# A nanobody against the integron cassette protein VCH-CASS1

A valine just past a pair of glycines marks this site on a Bacteroidota protein containing the integron cassette protein VCH-CASS1 chain domain. It ends a loop leading into a strand, near a helix bearing glutamates.

Target sequence: MDRADHHAGNVEGVSLALLGAIVWKSDKEIEVREYNGSPANMIWFWVDGNRYAMSYNHSTEQIELKERTHKGGVLHSFDNTTSYQEIIEIFNNL

Starting nanobody: QVQLVESGGGLVQPGGSLRLSCAASGFPISKAIFNWYRQVPGQGLEWVTSINYTGTEYYADSVKGRFTVSRDNPKSTVSLQMNSLKPEDTGVYYCMAVPRYYYGRRHWGQGTQVTVSS

A model of the two together, with the target as the first chain:
């Protein structure tokens, strides 16, 4: 959370909701890992046998959800305009 | 009501070019993320490229520098320009859309065949 405050203000609020959604839906251990030298800027999680990657994109100032890895298909993009209802529906349909 | 129709596939010699089109209907594409996938017979789907509603383009390493994805929001189309085609690019190419308005449900086209052969 402190990391989001300093580097990603446009996603500060939504990042809390996304972490909650990941904990809610993940059915295996959640992986958090350094990418490009930035601590904890990538999360991998599993829902119903499918793997997902979530990371912040500095160019769009949005959090992206991708298929399998950070180099997979782009499924969703999030910022502070994303409602919690949208997040619930997205995670229910993973 | 959501429909995606791919077109532009065909037979081309190695080194040639093709331009695929994905015509979208039933939703405004300005708030949708589009992905192109391909399937080689006997293998699973392979992600090829994405384009976000901001216009940001993403490419698999195997096609970077050769393929260009673009969107034309007024025409409700997404295009894939494929240059310097190789036999390993042969497959059925699928357009997939994730419109924000439907809470990120995935919508698939029926695919278009691309064959790269001498």
């Amino acid at each position: 959370m402190d990391r989001a405050d300093h580097h990603a203000g446009n996603v500060e609020g939504v990042s809390l909701a996304l972490l909650g959604a990941i904990v809610w839906k993940s059915d295996k251990e959640i992986e958090v890992r350094e990418y490009n030298g930035s601590p904890a800027n990538m999360i991998w999680f599993w829902v119903d046998g499918n793997r997902y990657a979530m990371s912040y994109n500095h160019s769009t100032e949005q959090i992206e959800l991708k298929e399998r890895t950070h180099k997979g298909g782009v499924l969703h993009s999030f910022d502070n305009t994303t409602s919690y209802q949208e997040i619930i529906e997205i995670f229910n349909n993973l | 009501q959501v429909q995606l129709v791919e077109s532009g596939g065909g037979l081309v010699q190695p080194g040639g070019s093709l331009r695929l089109s994905c015509a979208a209907s039933g939703f405004p594409i300005s708030k949708a993320i589009f992905n192109w996938y391909r399937q080689v017979p006997g293998q699973g789907l392979e992600w090829v490229t994405s384009i976000n509603y901001t216009g940001t383009e993403y490419y698999a390493d195997s096609v970077k520098g050769r393929f260009t994805v673009s969107r034309d929001n007024p025409k409700s189309t997404v295009s894939l320009q494929m240059n310097s085609l190789k036999p390993e690019d042969t497959g059925v190419y699928y357009c997939m859309a994730v419109p924000r308005y439907y809470y990120g449900r995935r919508h698939w086209g029926q695919g278009t065949q691309v064959t790269v052969s001498s």

Every structure and binding outcome here came from computation rather than experiment. Numbering is sequential along each chain, without an antibody scheme. Mutations were all in the binder, and the parent was the best design at the time.

That valine, target Val74, initially lay against binder Ile33, Ser50 and Tyr58, while CDR3 reached the helix at target Glu86 and Glu89.

## Trial 1: Y53D + R106D

With Y53D + R106D in place, the binder appeared to fall far below the parent in predicted binding. Tyr53 in CDR2 had rested against target Ser77, and Arg106 in CDR3 had touched target Leu75 and formed a salt bridge with Glu67. The variant could not be placed reliably, but an aspartate facing that glutamate would plausibly be repelled.

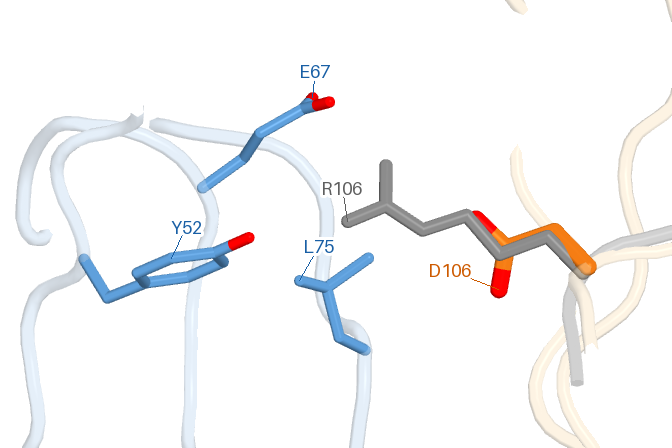
R106D overlaid on the parent's pose near target Tyr52, Glu67 and Leu75, with the old side chain gray, the new one orange and target residues blue. Only one of the repeated predictions is pictured each time, with dashes for its possible hydrogen bonds; a bond that most other predictions lack is treated as absent in the text.

## Trial 2: S50A + Y58R + G104D

S50A + Y58R + G104D greatly weakened predicted binding. In CDR2, Ser50 and Tyr58 had both contacted target Val74, and the tyrosine had hydrogen-bonded to target Glu64. Gly104 in CDR3 had grazed target His76. No dependable pose emerged, leaving the cause unresolved.

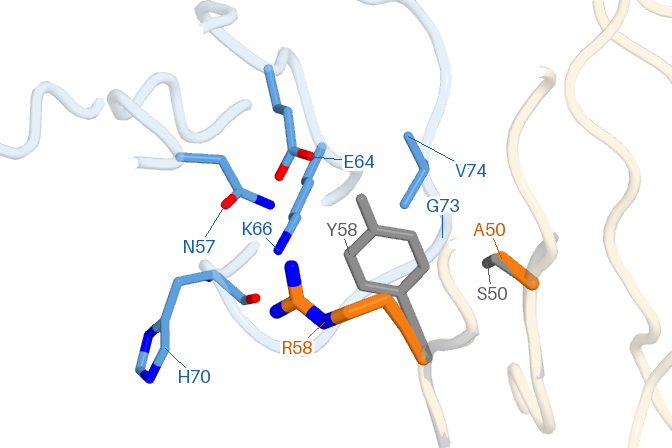
Y58R and S50A overlaid on the parent's pose near target Asn57, Glu64 and Val74.

## Trial 3: N35M + Y53L + G104L

Carrying N35M + Y53L + G104L, the binder was expected to underperform the parent badly. Asn35 in CDR1 had touched target Gly73 and hydrogen-bonded to the Val74 backbone. Methionine cannot donate that bond, a possible cost, though the pose was uncertain and the two leucines may also have mattered.

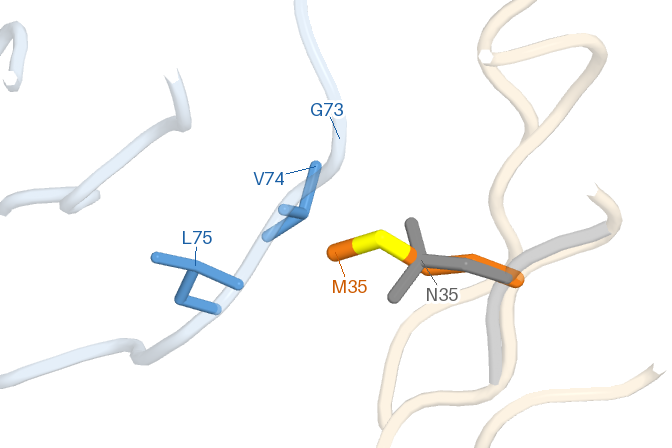
N35M overlaid on the parent's pose beside target Gly73, Val74 and Leu75.

## Trial 4: I33Y + Y58F + G104D

Calculations indicated that I33Y + Y58F + G104D strongly disfavored complex formation. Ile33 in CDR1 had fitted against target Val74 and His76, where tyrosine might be too bulky. Phe58 lacked the hydroxyl that had bonded to target Glu64, and Asp104 brought negative charge toward an acidic helix. Without a trustworthy pose, these remained guesses.

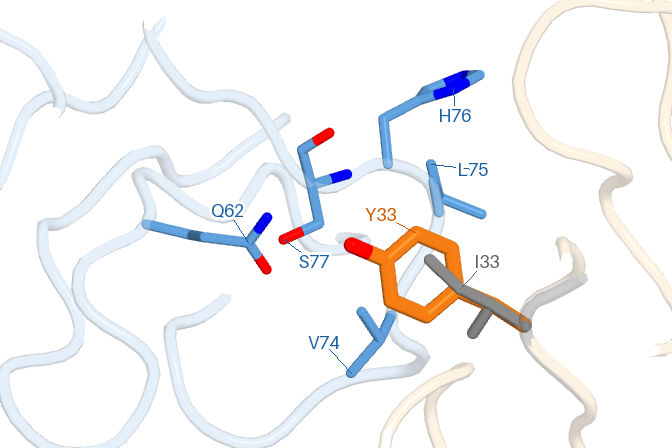
I33Y overlaid on the parent's pose near target Val74, His76 and Ser77.

## Trial 5: Y53H + R105N

With Y53H + R105N, modelled binding fell far short of the parent's. His53 traded contact with target Ser77 for a hydrogen bond to Gln62. In CDR3, Arg105 had only brushed target Asn93, whereas Asn105 bonded to its backbone and to target His76. Binder Tyr101 reached target Glu86, while binder Tyr103 lost Glu89. These contacts did not readily explain so large a drop.

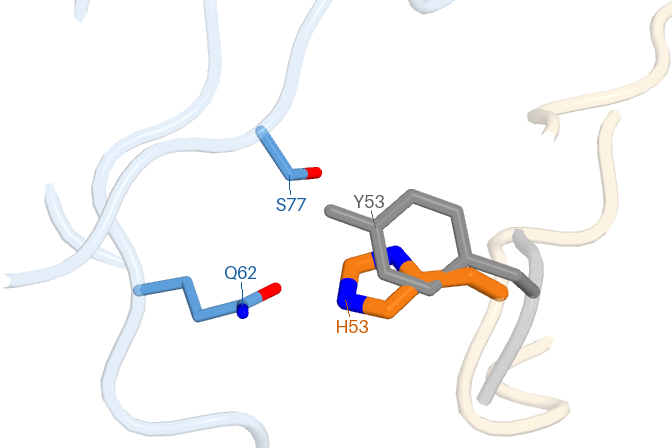
Y53H with target Gln62 and Ser77.

## Trial 6: I33T + N52T

I33T + N52T weakened predicted binding. Thr33 kept target Val74 but lost His76, while CDR2 position 52 made only glancing contacts before and after. Shrinking the hydrophobic side chain at 33 seemed the likelier cost.

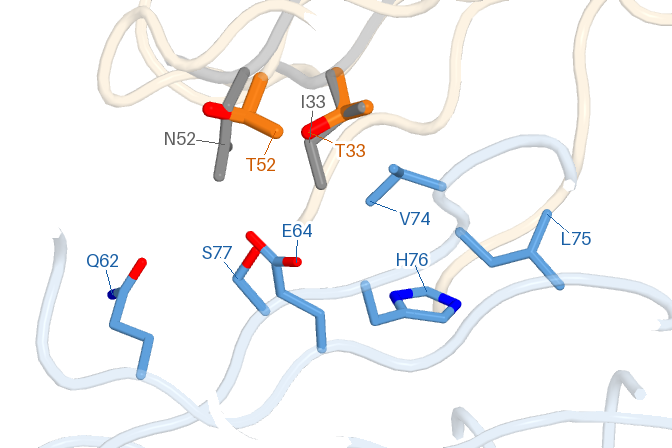
I33T and N52T near target Glu64, Val74, His76 and Ser77.

## Trial 7: R100I + G104Q

A binder including R100I + G104Q was predicted to trail the parent widely. Arg100 in CDR3 had formed a salt bridge with target Glu86 and a hydrogen bond to the Thr81 backbone. An isoleucine side chain can make neither, although the unreliable pose left Gln104's share unknown.

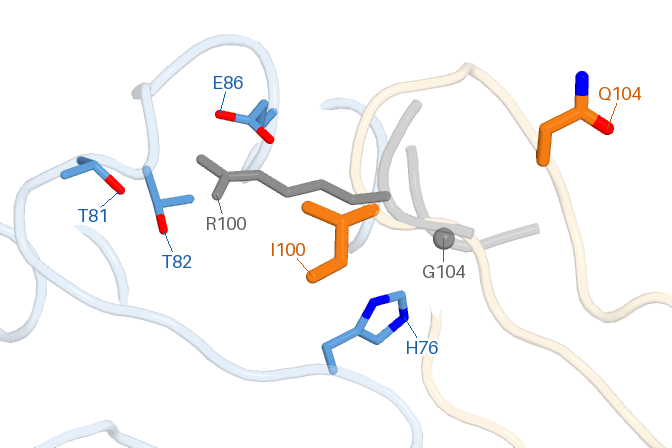
R100I and G104Q overlaid on the parent's pose near target His76, Thr81 and Glu86.

## Trial 8: T54N + R100V

In the calculations, T54N + R100V disfavored complex formation. CDR2 position 54 skimmed target Thr60 and Gln62 either way. Val100 hardly reached target Glu86 and lost the bond to Thr81, suggesting that arginine's length and charge mattered. The starting design remained the parent.

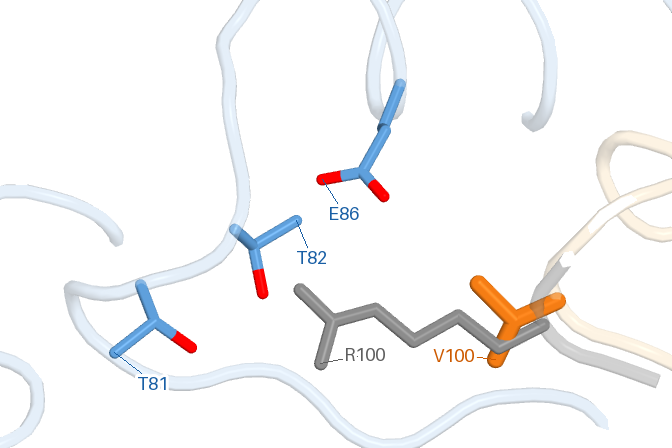
R100V with target Thr81, Thr82 and Glu86.

## Trial 9: S50D + Y103H

With S50D + Y103H, the binder appeared far weaker than the parent in the model. Asp50 put a charge where serine had met hydrophobic target Val74, and His103 shrank the CDR3 ring that had lain across target Glu86 and Glu89. Either might have hurt, but the variant's placement was too uncertain to tell.

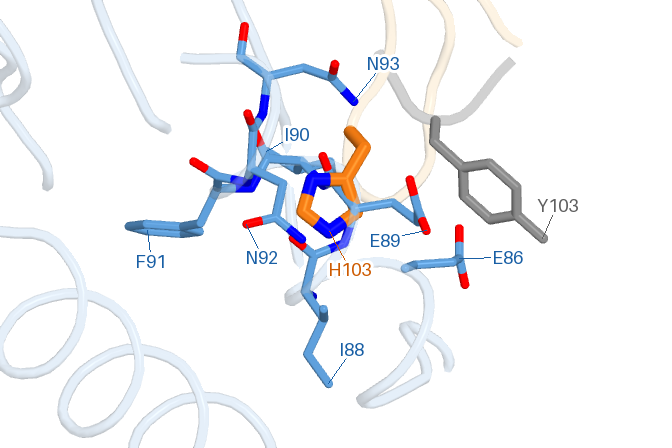
Y103H overlaid on the parent's pose near target Glu86, Glu89 and Ile90.

## Trial 10: V98T + R105K

V98T + R105K strengthened predicted binding. Val98 in CDR3 had leaned on target Leu75, whereas Thr98 hydrogen-bonded to its backbone and touched His76. Threonine offers valine's shape with a hydroxyl, which probably suited this exposed strand backbone. Lys105 settled against target Asn93, binder Ile33 reached target Ser77, and binder Arg100 added a bond to the target Thr81 side chain. Both mutations were carried forward.

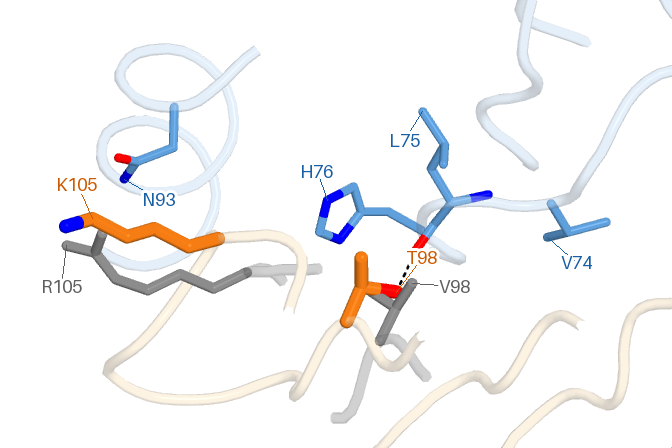
V98T and R105K with target Val74, Leu75, His76 and Asn93.

## Trial 11: N52T + T56G + Y101D

With N52T + T56G + Y101D included, the binder was expected to outbind the parent. Asn52, by now hydrogen-bonded to target Ser77, became a threonine whose methyl group could suit its new contact, target Val74. Gly56 in CDR2 loosened contact with target Thr60, and Asp101 in CDR3 gave up tyrosine's faint touch on target Glu86. Binder Thr54 gained contact with target Gln62 as binder Tyr53 lost its bond there. No single mutation could be credited, and all three entered the parent.

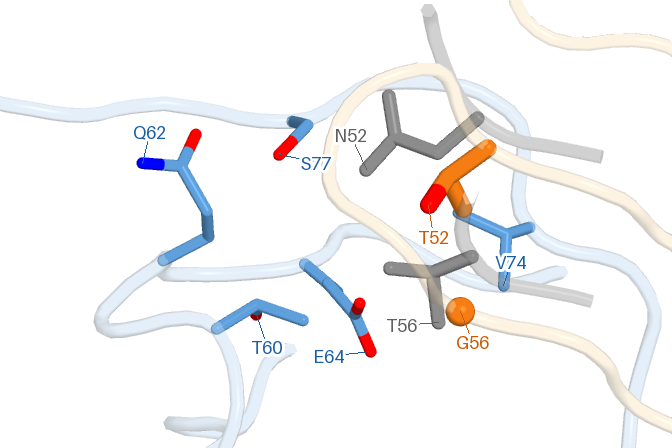
N52T and T56G near target Thr60, Gln62, Val74 and Ser77.

## Trial 12: I29V + T98V + K105R

Calculations indicated that I29V + T98V + K105R disfavored the complex. CDR1 position 29 had no lasting target contact in either form. The reversions removed the hydrogen bond to the target Leu75 backbone and the contact with Asn93, apparently outweighing gains elsewhere. This supported Thr98 and Lys105 as a pair without separating them.

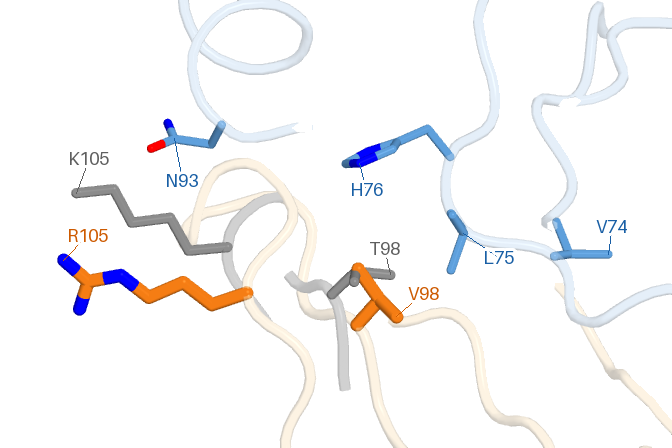
T98V and K105R with target Leu75, His76 and Asn93.

## Trial 13: R100N + R106Y

With R100N + R106Y, predicted binding slipped below the parent's. Tyr106 kept arginine's contact with target Leu75 and added a hydrogen bond to His76. Asn100, however, lost the bonds to target Thr81 and the Glu86 salt bridge, and binder Tyr103 also left Glu86. Those losses probably dominated.

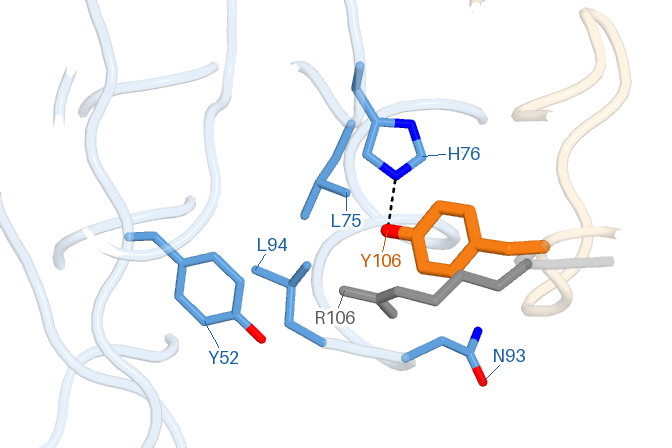
R106Y with target Leu75, His76 and Asn93.

## Trial 14: I33S + R100S

I33S + R100S sharply weakened predicted binding. Ser33 only grazed the stretch around target Val74 and His76 that isoleucine had covered, and Ser100 lost the links to target Thr81 and Glu86. Binder Tyr37 and Tyr103 also lost packing against target Glu67 and Glu86, respectively. Both serines were probably too short for their places.

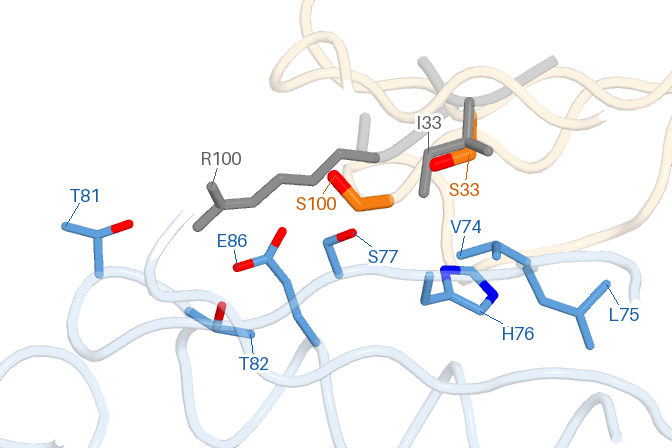
I33S and R100S near target Val74, His76, Thr81 and Glu86.

## Trial 15: G56P + Y102L

Carrying G56P + Y102L, the binder was predicted to outbind the parent. Pro56 rested against target Thr60, which glycine had scarcely reached, and its ring may also have stiffened CDR2. Position 102 in CDR3 had no stable target contact before or after, and binder Arg106 lost target Leu75. Proline offered the more visible explanation but was never tested alone. Both mutations were kept.

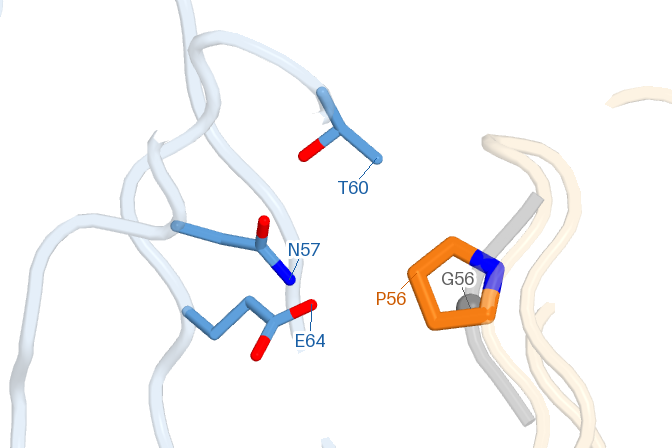
G56P with target Asn57, Thr60 and Glu64.

## Trial 16: I33V + T54D

The calculations showed I33V + T54D disfavoring complex formation. Val33 kept target Val74 but exchanged His76 for Leu75. Asp54 hydrogen-bonded to target Gln62, yet lost Thr60 and sat close to Asp79. Charge repulsion and the smaller side chain at 33 may have outweighed new bonds from binder Tyr53 and Tyr103 to the target backbone.

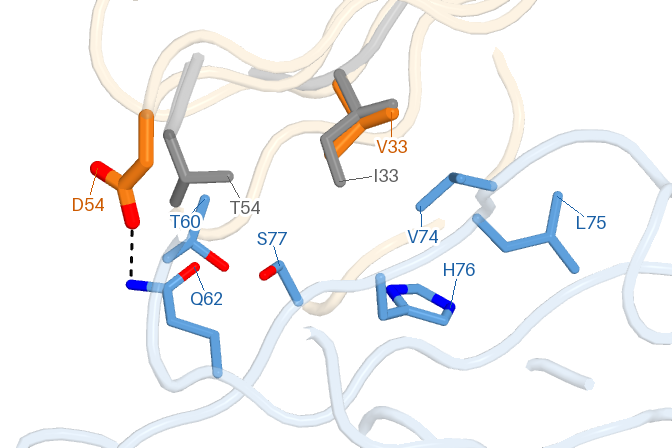
I33V and T54D near target Thr60, Gln62, Val74 and His76.

## Trial 17: T54S + G104H

With T54S + G104H, the binder appeared to underperform the parent in predicted binding. Ser54 hydrogen-bonded to target Gln62 but lost threonine's packing there and at Thr60. Unlike glycine, His104 pressed against target His76 and Ile90 and bonded to Glu86 and Glu89. Binder Tyr103 lost both glutamates, so histidine may simply have displaced a useful contact.

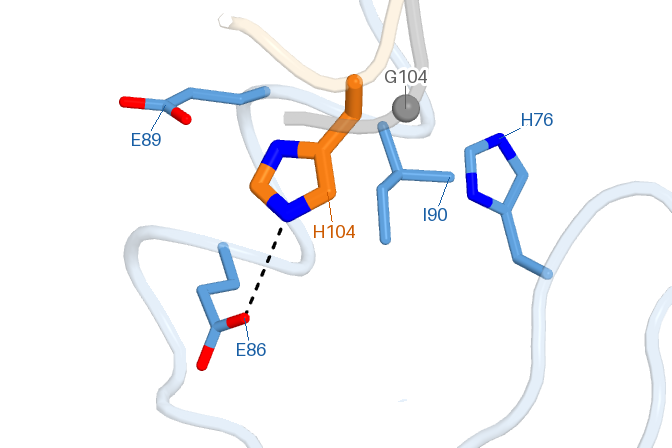
G104H with target His76, Glu86, Glu89 and Ile90.

## What the target wants from a binder

The best design came from trial 15 and carried N52T + T56P + V98T + Y101D + Y102L + R105K. Its predicted binding was far better than the starting design's, and its modelled interface was confident.

Final sequence: QVQLVESGGGLVQPGGSLRLSCAASGFPISKAIFNWYRQVPGQGLEWVTSITYTGPEYYADSVKGRFTVSRDNPKSTVSLQMNSLKPEDTGVYYCMATPRDLYGKRHWGQGTQVTVSS

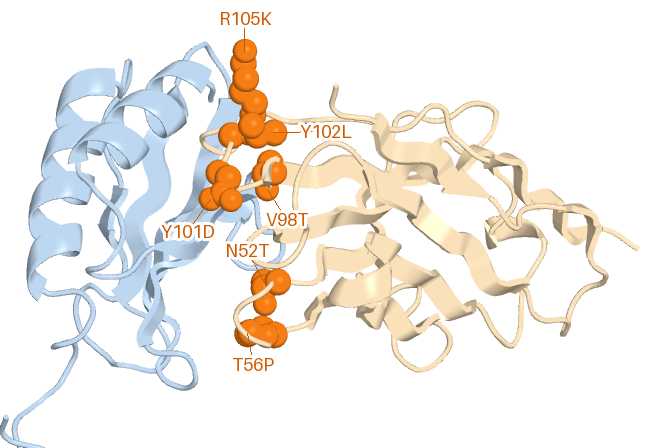
The final complex, with the target pale blue, the binder pale orange and side chains that differ from the start as orange spheres.

The predictions favored surrounding target Val74 with binder Ile33, Ser50, Thr52 and Tyr58, while small polar side chains bonded to the target backbone: Asn35 and Ser50 at Val74, and Thr98 at Leu75. Binder Tyr37 and Tyr58 supplied hydroxyls to target Glu67 and Glu64, and binder Trp47 covered the glycine pair. Compact, uncharged Thr54 and Pro56 suited target Thr60.

Along the helix, the predictions favored long, positive Arg100 spanning target Thr81 and Glu86, aromatic Tyr103 over Glu86 and Glu89, and Lys105 and Arg106 at Asn93.

Every variant that replaced binder Ile33, Tyr53, Thr54, Arg100 or Gly104 was predicted to bind worse, though always alongside other mutations. The models thus argued for keeping those residues, avoiding acidic side chains near target carboxylates, and not trading established packing for extra hydrogen bonds.